The target is the transport-associated OB type 1 domain-containing protein from Epsilonproteobacteria.

Target sequence: MNKLLAKIVEIKTKDDFALVKLKAFKENFSSLMVQKDENSFFLKENKKVWMIFKESEVILAKKECNISLQNRFYCKVINIEHNEVLALVTLDYKGELLKSLITYDAICKLELKKDDFVLAFVKSNELGLMEYDG
Starting binder, a 64-residue minibinder: GERMSLEEVLEAIMNGDEEKLEEIASDPEEAEEVIEEFRKYVYIPISMRTILRRFIRLAKFANR

The two are predicted to dock like this:
Amino acid sequence: MNKLLAKIVEIKTKDDFALVKLKAFKENFSSLMVQKDENSFFLKENKKVWMIFKESEVILAKKECNISLQNRFYCKVINIEHNEVLALVTLDYKGELLKSLITYDAICKLELKKDDFVLAFVKSNELGLMEYDG
Amino acid sequence: GERMSLEEVLEAIMNGDEEKLEEIASDPEEAEEVIEEFRKYVYIPISMRTILRRFIRLAKFANR
């Protein structure tokens, strides 16, 4: 799993939805929540939280585009491990390691190589939050 | 035995490690603590909710 420290800067709510806006490394991120339960105890402005997301939900692109994905990470490719079907890409984002699990076919299509710079994206509804107690 | 951290359980859920989740569920004291910590401290993506709900059901069954 991927894990990055962030600070909550705004919480927008409507009905059963909450959009949590976050800041990390002077960049903006968001998490969309569809349920209000006891998990929201730590959802307060200025609280530090862990952003958590699956490696399989990290989308890679070589160029900026107009896209609805709200979580963008400008990264350097550190390593690519693959077999005939799957590839695990290790990325450096501001000194933090992130991983993206994509198809090997996608690696070939992107012509992705070690030391390339790429954009990594995660949907707001695939970005979870965990309390930081540190 | 040594307790699994919240992060280790979250990793097991994300990986679909059913064997590890069943092991934790079979220990009533650990399972109850993990469930409470998840309810208080974690918001998981929708894609992982089914695995978490299955773990909670297993834990309730084992603790009867």
């Amino acid at each position: 799993m991927n894990k990055l420290l962030a600070k909550i800067v705004e919480i927008k709510t409507k009905d059963d939805f909450a959009l949590v806006k976050l800041k990390a490394f002077k960049e903006n991120f968001s998490s969309l929540m569809v349920q209000k339960d006891e998990n929201s105890f730590f959802l307060k402005e200025n609280k530090k939280v862990w952003m958590i997301f699956k490696e399989s939900e990290v989308i890679l692109a070589k160029k900026e585009c107009n896209i609805s994905l709200q979580n963008r990470f400008y990264c350097k490719v550190i390593n690519i491990e693959h077999n005939e079907v799957l590839a695990l890409v290790t990325l450096d984002y501001k000194g933090e390691l992130l991983k993206s699990l994509i198809t090997y076919d996608a690696i070939c299509k992107l012509e992705l190589k070690k030391d390339d710079f790429v954009l990594a994206f995660v949907k707001s509804n695939e970005l979870g939050l965990m309390e930081y107690d540190g | 035995g040594e307790r699994m951290s919240l992060e280790e359980v979250l990793e097991a859920i994300m990986n679909g490690d059913e064997e590890k989740l069943e092991e934790i569920a079979s220990d009533p004291e650990e399972a109850e603590e993990v469930i409470e910590e998840f309810r208080k401290y974690v918001y998981i993506p929708i894609s992982m909710r089914t695995i978490l709900r299955r773990f909670i059901r297993l834990a309730k069954f084992a603790n009867r």

No binding effect described here was measured; the effects, like the structures, were computed.

The first mutant took the starting design as its template and carried four mutations: arginine in place of Leu10, proline in place of Arg39, leucine in place of Tyr43 and glycine in place of Pro45. In the template, Leu10 on the binder's first helix packed against the target's Met1 and Ile52, and Arg39 lay against the target's Glu38. Tyr43, in a loop, covered the target's Met33 and paired backbone to backbone with its Leu129, while Pro45 rested on the target's Glu126 and Gly128. The mutant ranked worse, so the starting design remained the template. Its modelled pose was too uncertain for new contacts to be read. One likely problem is arginine's charge, set where leucine had met greasy side chains.

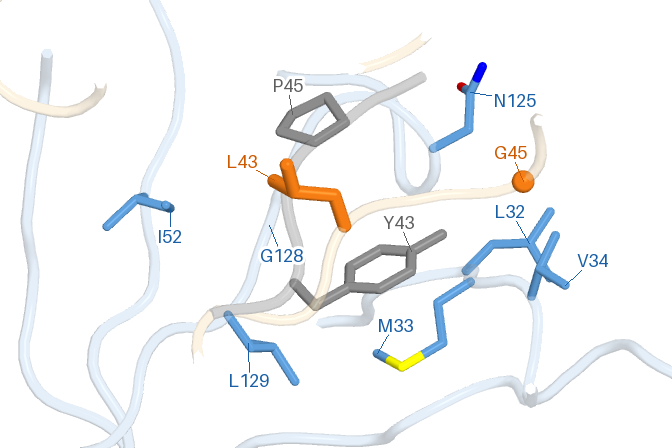
Leucine in place of Tyr43 and glycine in place of Pro45, with old side chains in gray, new ones in orange and target residues, including Met33, Gly128 and Leu129, in blue. Only one of the repeated predictions is pictured each time, with dashes for its possible hydrogen bonds; some don't hold up in repeat predictions, and the text doesn't count them.

The second mutant put glutamine in place of Glu7, lysine in place of Leu10, glutamate in place of Lys40 and proline in place of Val42. Glu7 had formed a salt bridge with the target's Lys3 and also touched its Met1. Lys40 had packed on the target's Phe41, and Val42 on its Met130. These mutations together were predicted to destabilize the complex, and the template was kept. Again no reliable pose emerged. Lysine, like arginine before it, would bring a charge to the greasy surroundings of Leu10, which may be part of the trouble.

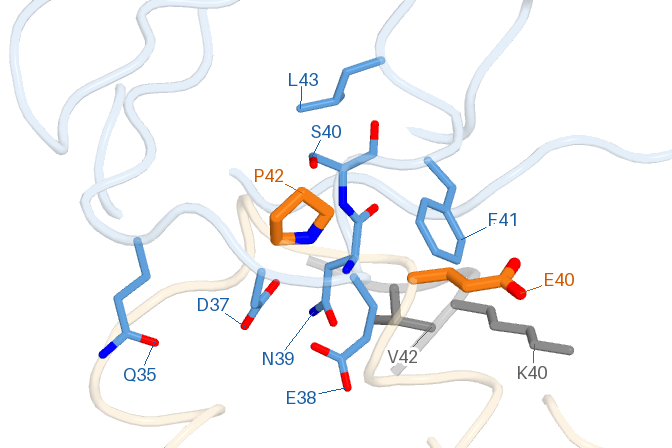
Proline in place of Val42 and glutamate in place of Lys40, laid onto the earlier design's pose, near the target's Glu38 and Phe41.

Next came arginine in place of Tyr41 and valine in place of Tyr43. Tyr41, at the end of the third helix, had packed on the target's Glu131 and shared a backbone pairing with it; Tyr43 still had the contacts already described. This mutant was predicted to bind better and became the new template. Arg41 kept both of the older contacts and added salt bridges to the target's Glu131 and Asp133. Val43 held on to Met33 and the pairing with Leu129. The positive charge facing two acidic residues plausibly helped, though the pair of mutations was not separated.

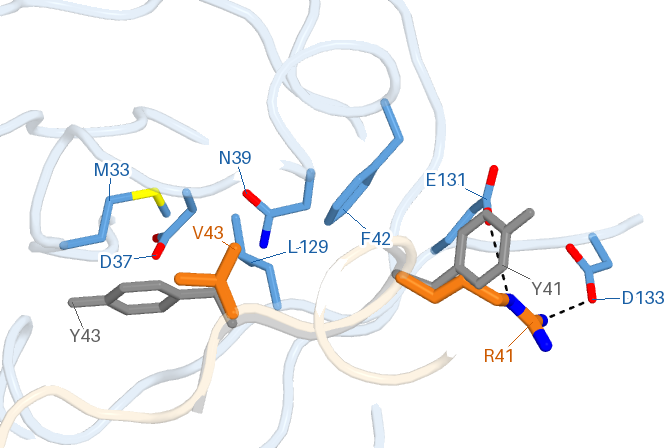
Valine in place of Tyr43 and arginine in place of Tyr41, near the target's Met33, Leu129, Glu131 and Asp133.

The following mutant had tryptophan in place of Glu11, tyrosine in place of Arg39 and phenylalanine in place of Val43. Glu11's side chain had hydrogen-bonded to the backbone of the target's Met1 and packed on that residue. Arg39 no longer had a steady target contact, and Val43 sat on Met33. Computed binding went down, and the template was unchanged. The pose was not dependable enough to show what replaced those contacts. Tryptophan lacks the carboxylate that Glu11 had used, which may have cost something.

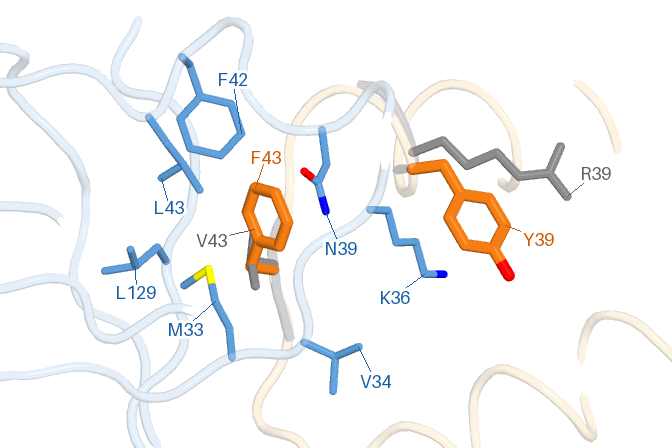
Phenylalanine in place of Val43 and tyrosine in place of Arg39, near the target's Met33, Phe42 and Leu129.

Three mutations followed: leucine in place of Glu32, arginine in place of Lys40 and arginine in place of Met48. Glu32 had touched nothing on the target. Lys40 had made only light contact with the target's Asn39, Phe41 and Phe42, whereas Met48, on the fourth helix, had packed on its Lys54. The combination was expected to help, and it became the template. Leu32 was still free of the target, Arg40 lightly met Ser40 and Phe42, and Arg48 grazed Lys54, Ser56 and Glu57. Elsewhere, the binder's Glu7 and Glu11 lost their packing on Met1. These contacts do not explain the gain.

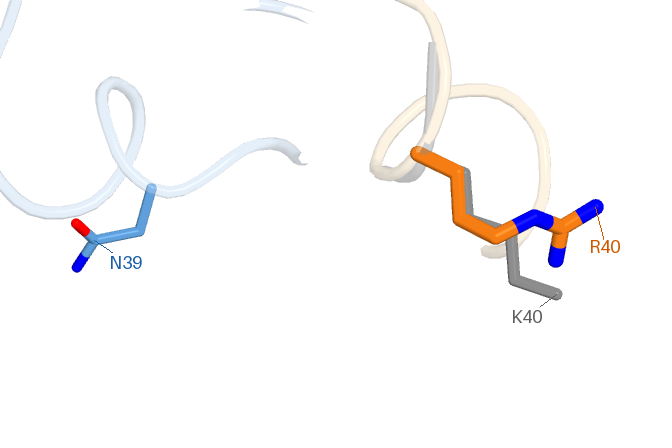
Arginine in place of Lys40, near the target's Asn39.

The next mutant carried leucine in place of Met4, arginine in place of Asp27, aspartate in place of Glu36 and valine in place of Ile56. None of the four original residues had a steady contact with the target. Even so, the mutant ranked better and was carried forward as the template. The new residues made no steady contacts either, so the interface offers no reason for the improvement. An effect on the binder's own fold is possible, but nothing here shows it.

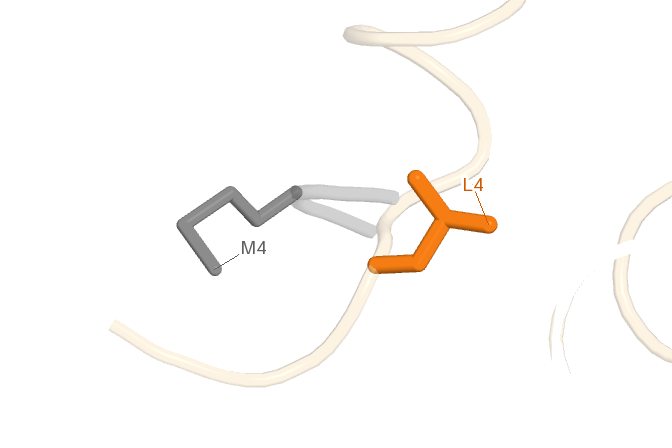
Leucine in place of Met4, with the old binder laid onto the new pose and no target residue close enough to be drawn.

Then four interface positions changed at once: asparagine in place of Glu11, glutamine in place of Val42, aspartate in place of Ile46 and lysine in place of Arg49. Glu11 by now only grazed the target's Met1, and Val42 packed on its Met130. Ile46, on the fourth helix, packed on the target's Leu32, Met33 and Asn125 and paired with Asn125 through the backbone; Arg49 lay on Val34. The mutant was predicted to bind far worse and was dropped. No trustworthy pose was available, but aspartate's charge probably suits the greasy company of Leu32 and Met33 poorly.

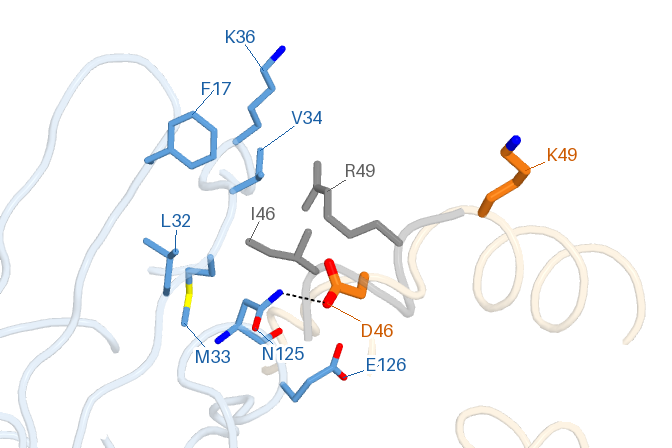
Aspartate in place of Ile46 and lysine in place of Arg49, near the target's Leu32, Met33, Val34 and Asn125.

In the next mutant, leucine stood in place of Met14 and glutamate in place of Arg53. Met14, on the first helix, had packed on the target's Phe53 and Lys54, while Arg53 had no steady target contact. The pair was expected to hurt, leaving the template as it was. Leu14 now packed on Met1 instead. The binder's Glu7 gained packing on Met1 and Met130, and Glu11 regained its hydrogen bond to Met1's backbone, yet these additions did not rescue the ranking. Perhaps leucine, shorter than methionine, served Phe53 less well.

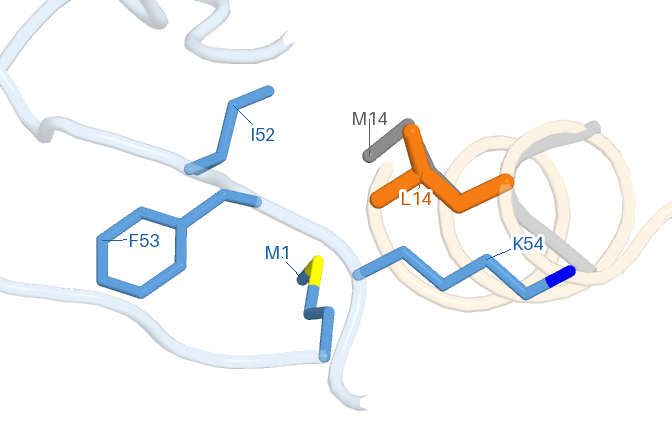
Leucine in place of Met14, near the target's Met1, Ile52, Phe53 and Lys54.

Another mutant combined threonine in place of Arg40, asparagine in place of Val42, leucine in place of Ile44 and valine in place of Pro45. Arg40 had lightly touched the target's Phe42, and Ile44 its Gly128; Val42 still packed on Met130, and Pro45 on Glu126 and Gly128. Computed binding went down sharply, and the template stood. The new contacts could not be read with confidence. A polar asparagine facing Met130 is one plausible fault among the four.

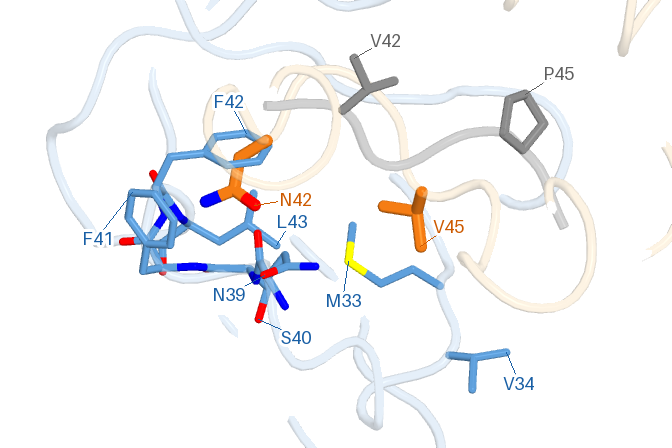
Valine in place of Pro45 and asparagine in place of Val42, laid onto the earlier design's pose, near the target's Met33 and Phe42.

Glutamate in place of Met14 was then paired with alanine in place of Arg48. Met14 had its packing on Phe53 and Lys54, and Arg48 sat close to Lys54, a residue of the same charge. The mutant ranked far worse, so neither mutation was retained. With no confident placement, its contacts remain unknown. Losing the like charge at position 48 evidently did not save it; a charged residue beside Phe53 may have been a poor exchange for methionine.

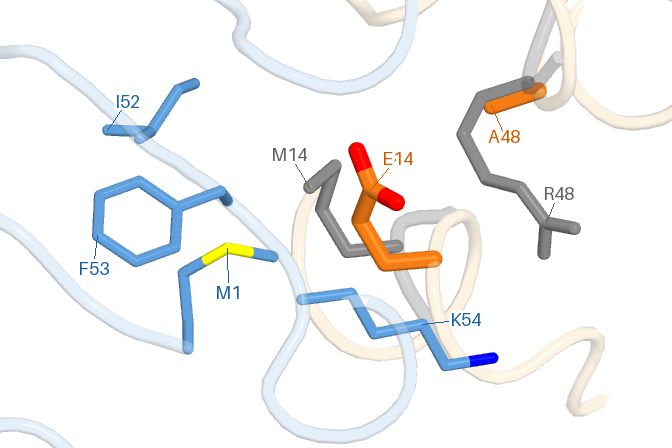
Glutamate in place of Met14 and alanine in place of Arg48, near the target's Phe53 and Lys54.

Two aromatic residues came next: phenylalanine in place of Leu6 and tyrosine in place of Leu10. Leu6 had no steady target contact, while Leu10 packed on Met1 and Ile52. Together they were predicted to destabilize the complex strongly, and the template survived. Phe6 grazed the target's Met130, and Tyr10 preserved both of leucine's contacts. However, the binder's Met14 lost Phe53 and its Val43 lost Phe42. The larger rings may have disturbed their neighbors.

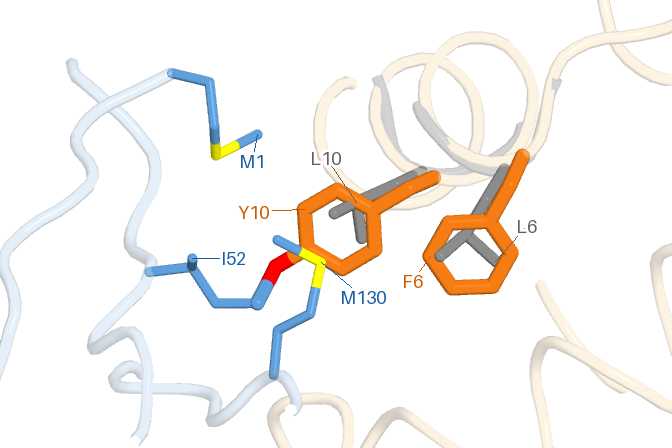
Tyrosine in place of Leu10 and phenylalanine in place of Leu6, near the target's Met1, Ile52 and Met130.

Glutamate in place of Met14 returned, this time with tyrosine in place of Arg49. Met14 had the same contacts as before, and Arg49 packed on the target's Val34. Once more the mutant was predicted to bind far worse, and it was set aside. Glu14 packed on Met1, and its backbone hydrogen-bonded to Lys54, but the packing on Phe53 was gone. Tyr49 still covered Val34, and the binder's Arg39 gained packing on Glu38. The loss at Phe53 fits a charged side chain replacing a greasy one, though position 49 had changed as well.

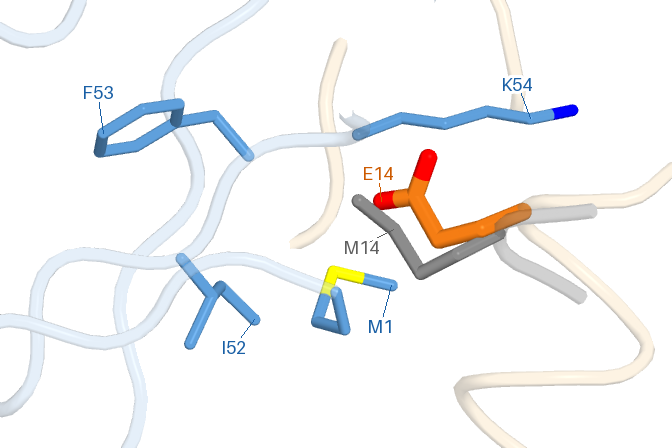
Glutamate in place of Met14, near the target's Met1, Phe53 and Lys54.

The next mutations were aspartate in place of Asn15 and valine in place of Ile44. Asn15 had lightly touched the target's Lys54, and Ile44 its Gly128. This mutant ranked better and became the template. Val44 kept the same light contact, while Asp15 came close to Glu55, which carries the same charge. That proximity would not be expected to help, so the contacts leave the gain unexplained.

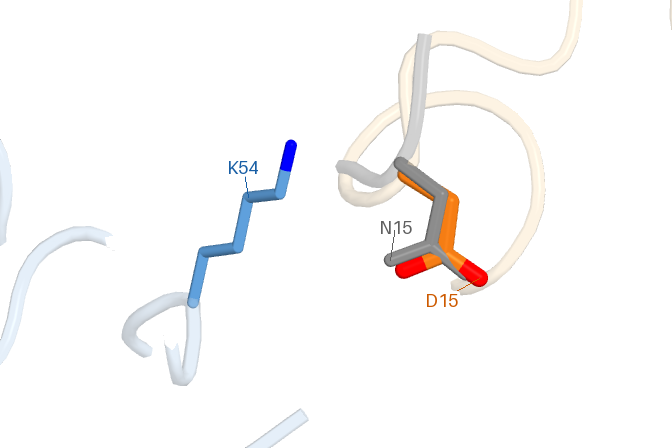
Aspartate in place of Asn15, near the target's Lys54.

Methionine in place of Leu10 and valine in place of Arg41 were tried together. Leu10 now packed on Met1, Ile52 and Met130, and Arg41 combined its backbone pairing and packing on Glu131 with salt bridges to Glu131 and Asp133. The mutant was predicted to bind worse and was not carried forward. Met10 lost Ile52, and Val41 kept the pairing and packing but not the salt bridges. Valine has no charge to offer the two acids, a likely part of the cost.

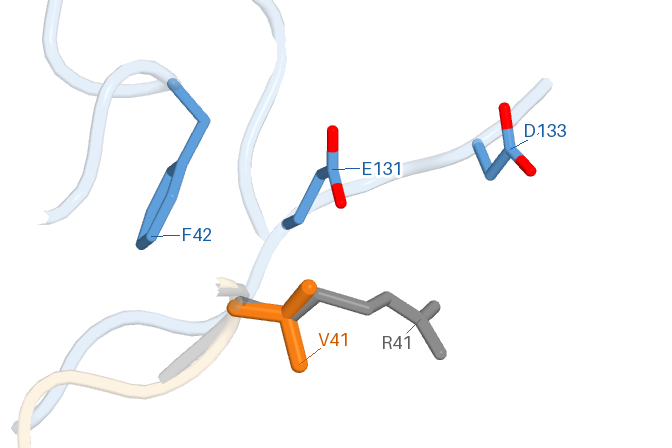
Valine in place of Arg41, near the target's Phe42, Glu131 and Asp133.

A further mutant had alanine in place of Glu11, glutamine in place of Arg41 and serine in place of Pro45. Glu11 by then had no steady target contact; Arg41 and Pro45 had the contacts described above. Computed binding fell by a large margin, and the template held. Gln41 retained only the backbone pairing with Glu131, and Ser45 kept Glu126 but lost Gly128. Glutamine is polar but uncharged, so the missing salt bridges may again have mattered.

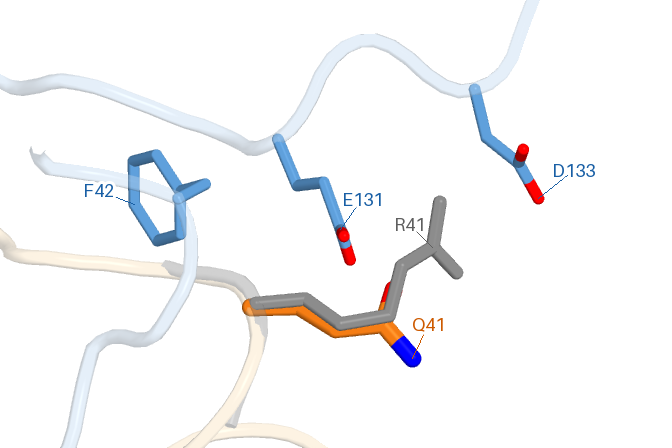
Glutamine in place of Arg41, near the target's Phe42, Glu131 and Asp133.

Lysine in place of Arg41 then appeared alongside alanine in place of Pro45, altering the same two contact sites. The mutant ranked worse and left the template unchanged. Lys41 kept the backbone pairing and the packing on Glu131, but no salt bridge was modelled despite its positive charge. Ala45 touched Glu126 and no longer Gly128. Alanine's smaller side chain may account for that last loss.

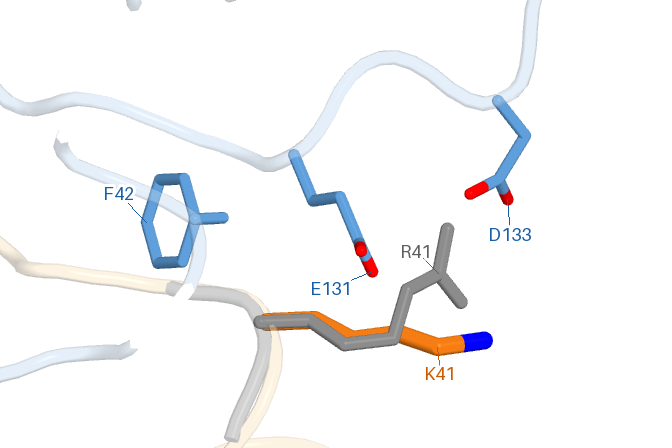
Lysine in place of Arg41, near the target's Phe42, Glu131 and Asp133.

Next were methionine in place of Leu6, glutamate in place of Asp15 and serine in place of Arg49. Leu6 had grazed Met130, Asp15 sat near Glu55, and Arg49 both packed on Val34 and formed a salt bridge with the target's Asp37. The trio was expected to hurt, and the template was kept. Met6 and Glu15 behaved much like their predecessors. Ser49 only grazed Asp37, although the binder's Ile46 gained packing on Val34. Serine is small and uncharged, which plausibly explains the loss at position 49.

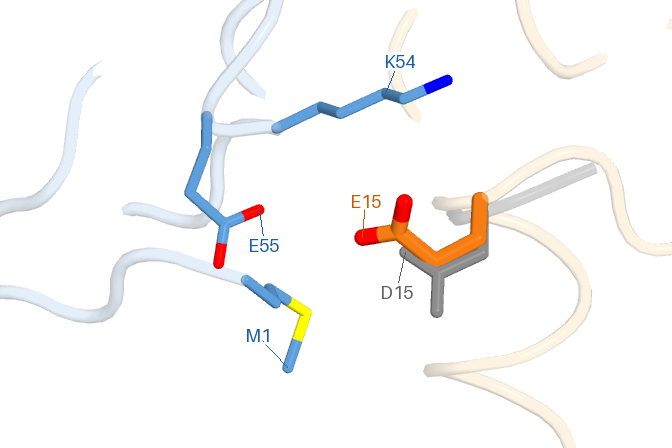
Glutamate in place of Asp15, near the target's Met1, Lys54 and Glu55.

Leucine in place of Pro45 was paired with isoleucine in place of Ser47. Pro45 packed on Glu126 and Gly128, and Ser47 hydrogen-bonded to Glu126. The mutant was predicted to bind far worse and was discarded. Its pose was too uncertain to interpret, but isoleucine's side chain cannot form the hydrogen bond that serine's can.

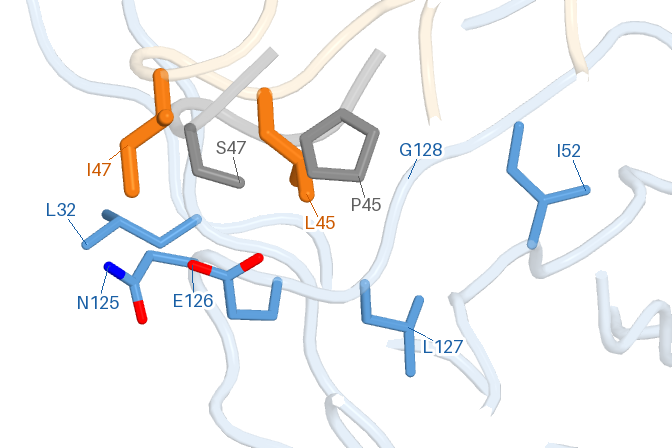
Leucine in place of Pro45 and isoleucine in place of Ser47, near the target's Glu126 and Gly128.

Another mutant placed histidine in place of Glu30 and leucine in place of Ile46. Glu30 had no steady target contact, while Ile46 had its packing on Leu32, Met33 and Asn125 and its backbone pairing with Asn125. Computed binding went down, and the template was retained. His30 remained without contact, and Leu46 reproduced every listed contact of isoleucine, so the contacts do not explain the drop.

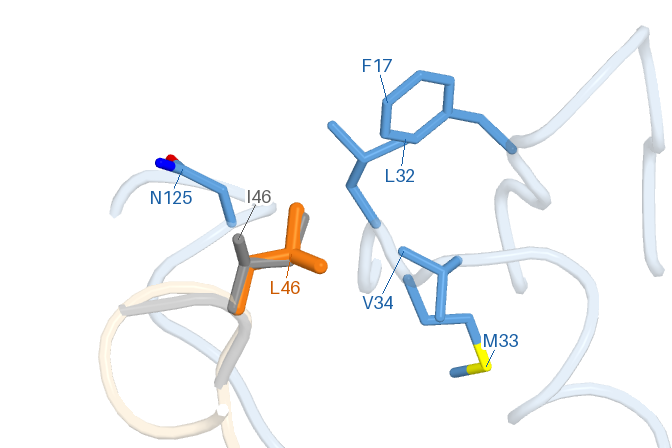
Leucine in place of Ile46, near the target's Leu32, Met33 and Asn125.

The best design overall was therefore the mutant that introduced Asp15 and Val44, on top of the mutations carried forward earlier. It was predicted to bind far better than the starting design.

Final binder: GERLSLEEVLEAIMDGDEEKLEEIASRPEEALEVIDEFRRRVVVPISRRTILRRFVRLAKFANR

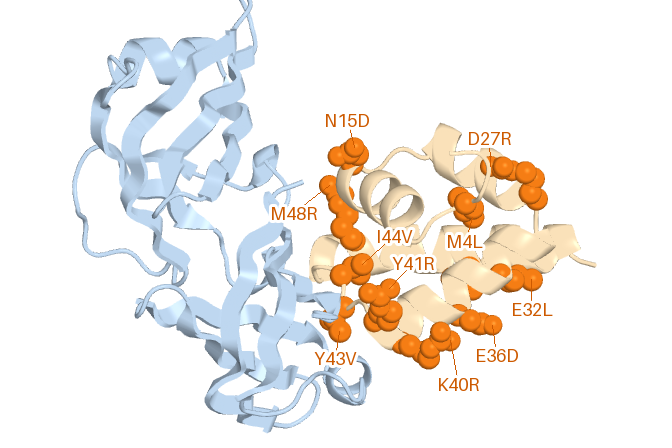
The whole final complex, with the target in pale blue, the binder in pale orange and the side chains that differ from the start shown as orange spheres.

For this target, the predictions favor a binder with greasy side chains at its center and positive charge near the acidic residues. On the first helix, they favor leucine at position 10, against Met1, Ile52 and Met130, and methionine at 14, against Met1 and Phe53. Charged, aromatic or merely different greasy replacements at 10 all came in mutants that ranked worse, as did leucine and glutamate at 14. Valine is favored at 42, over Met130, and at 43, over Met33 and Phe42; proline at 45 rests on Glu126 and Gly128, and none of its five replacements appeared in a better mutant. Isoleucine at 46 fits Leu32 and Met33, where even leucine accompanied a decline.

Arginine is favored at 41, facing Glu131 and Asp133, and at 49, beside Val34 and Asp37. Lysine at either position came with a worse ranking, so positive charge alone may not suffice. Serine at 47 is worth keeping for its hydrogen bond to Glu126, though only one mutant tested it. The predictions advise against charge in the greasy patches and against giving up the arginines that meet acids. All these lessons are provisional, because every mutant combined several mutations, and some gains came from positions with little or no contact with the target.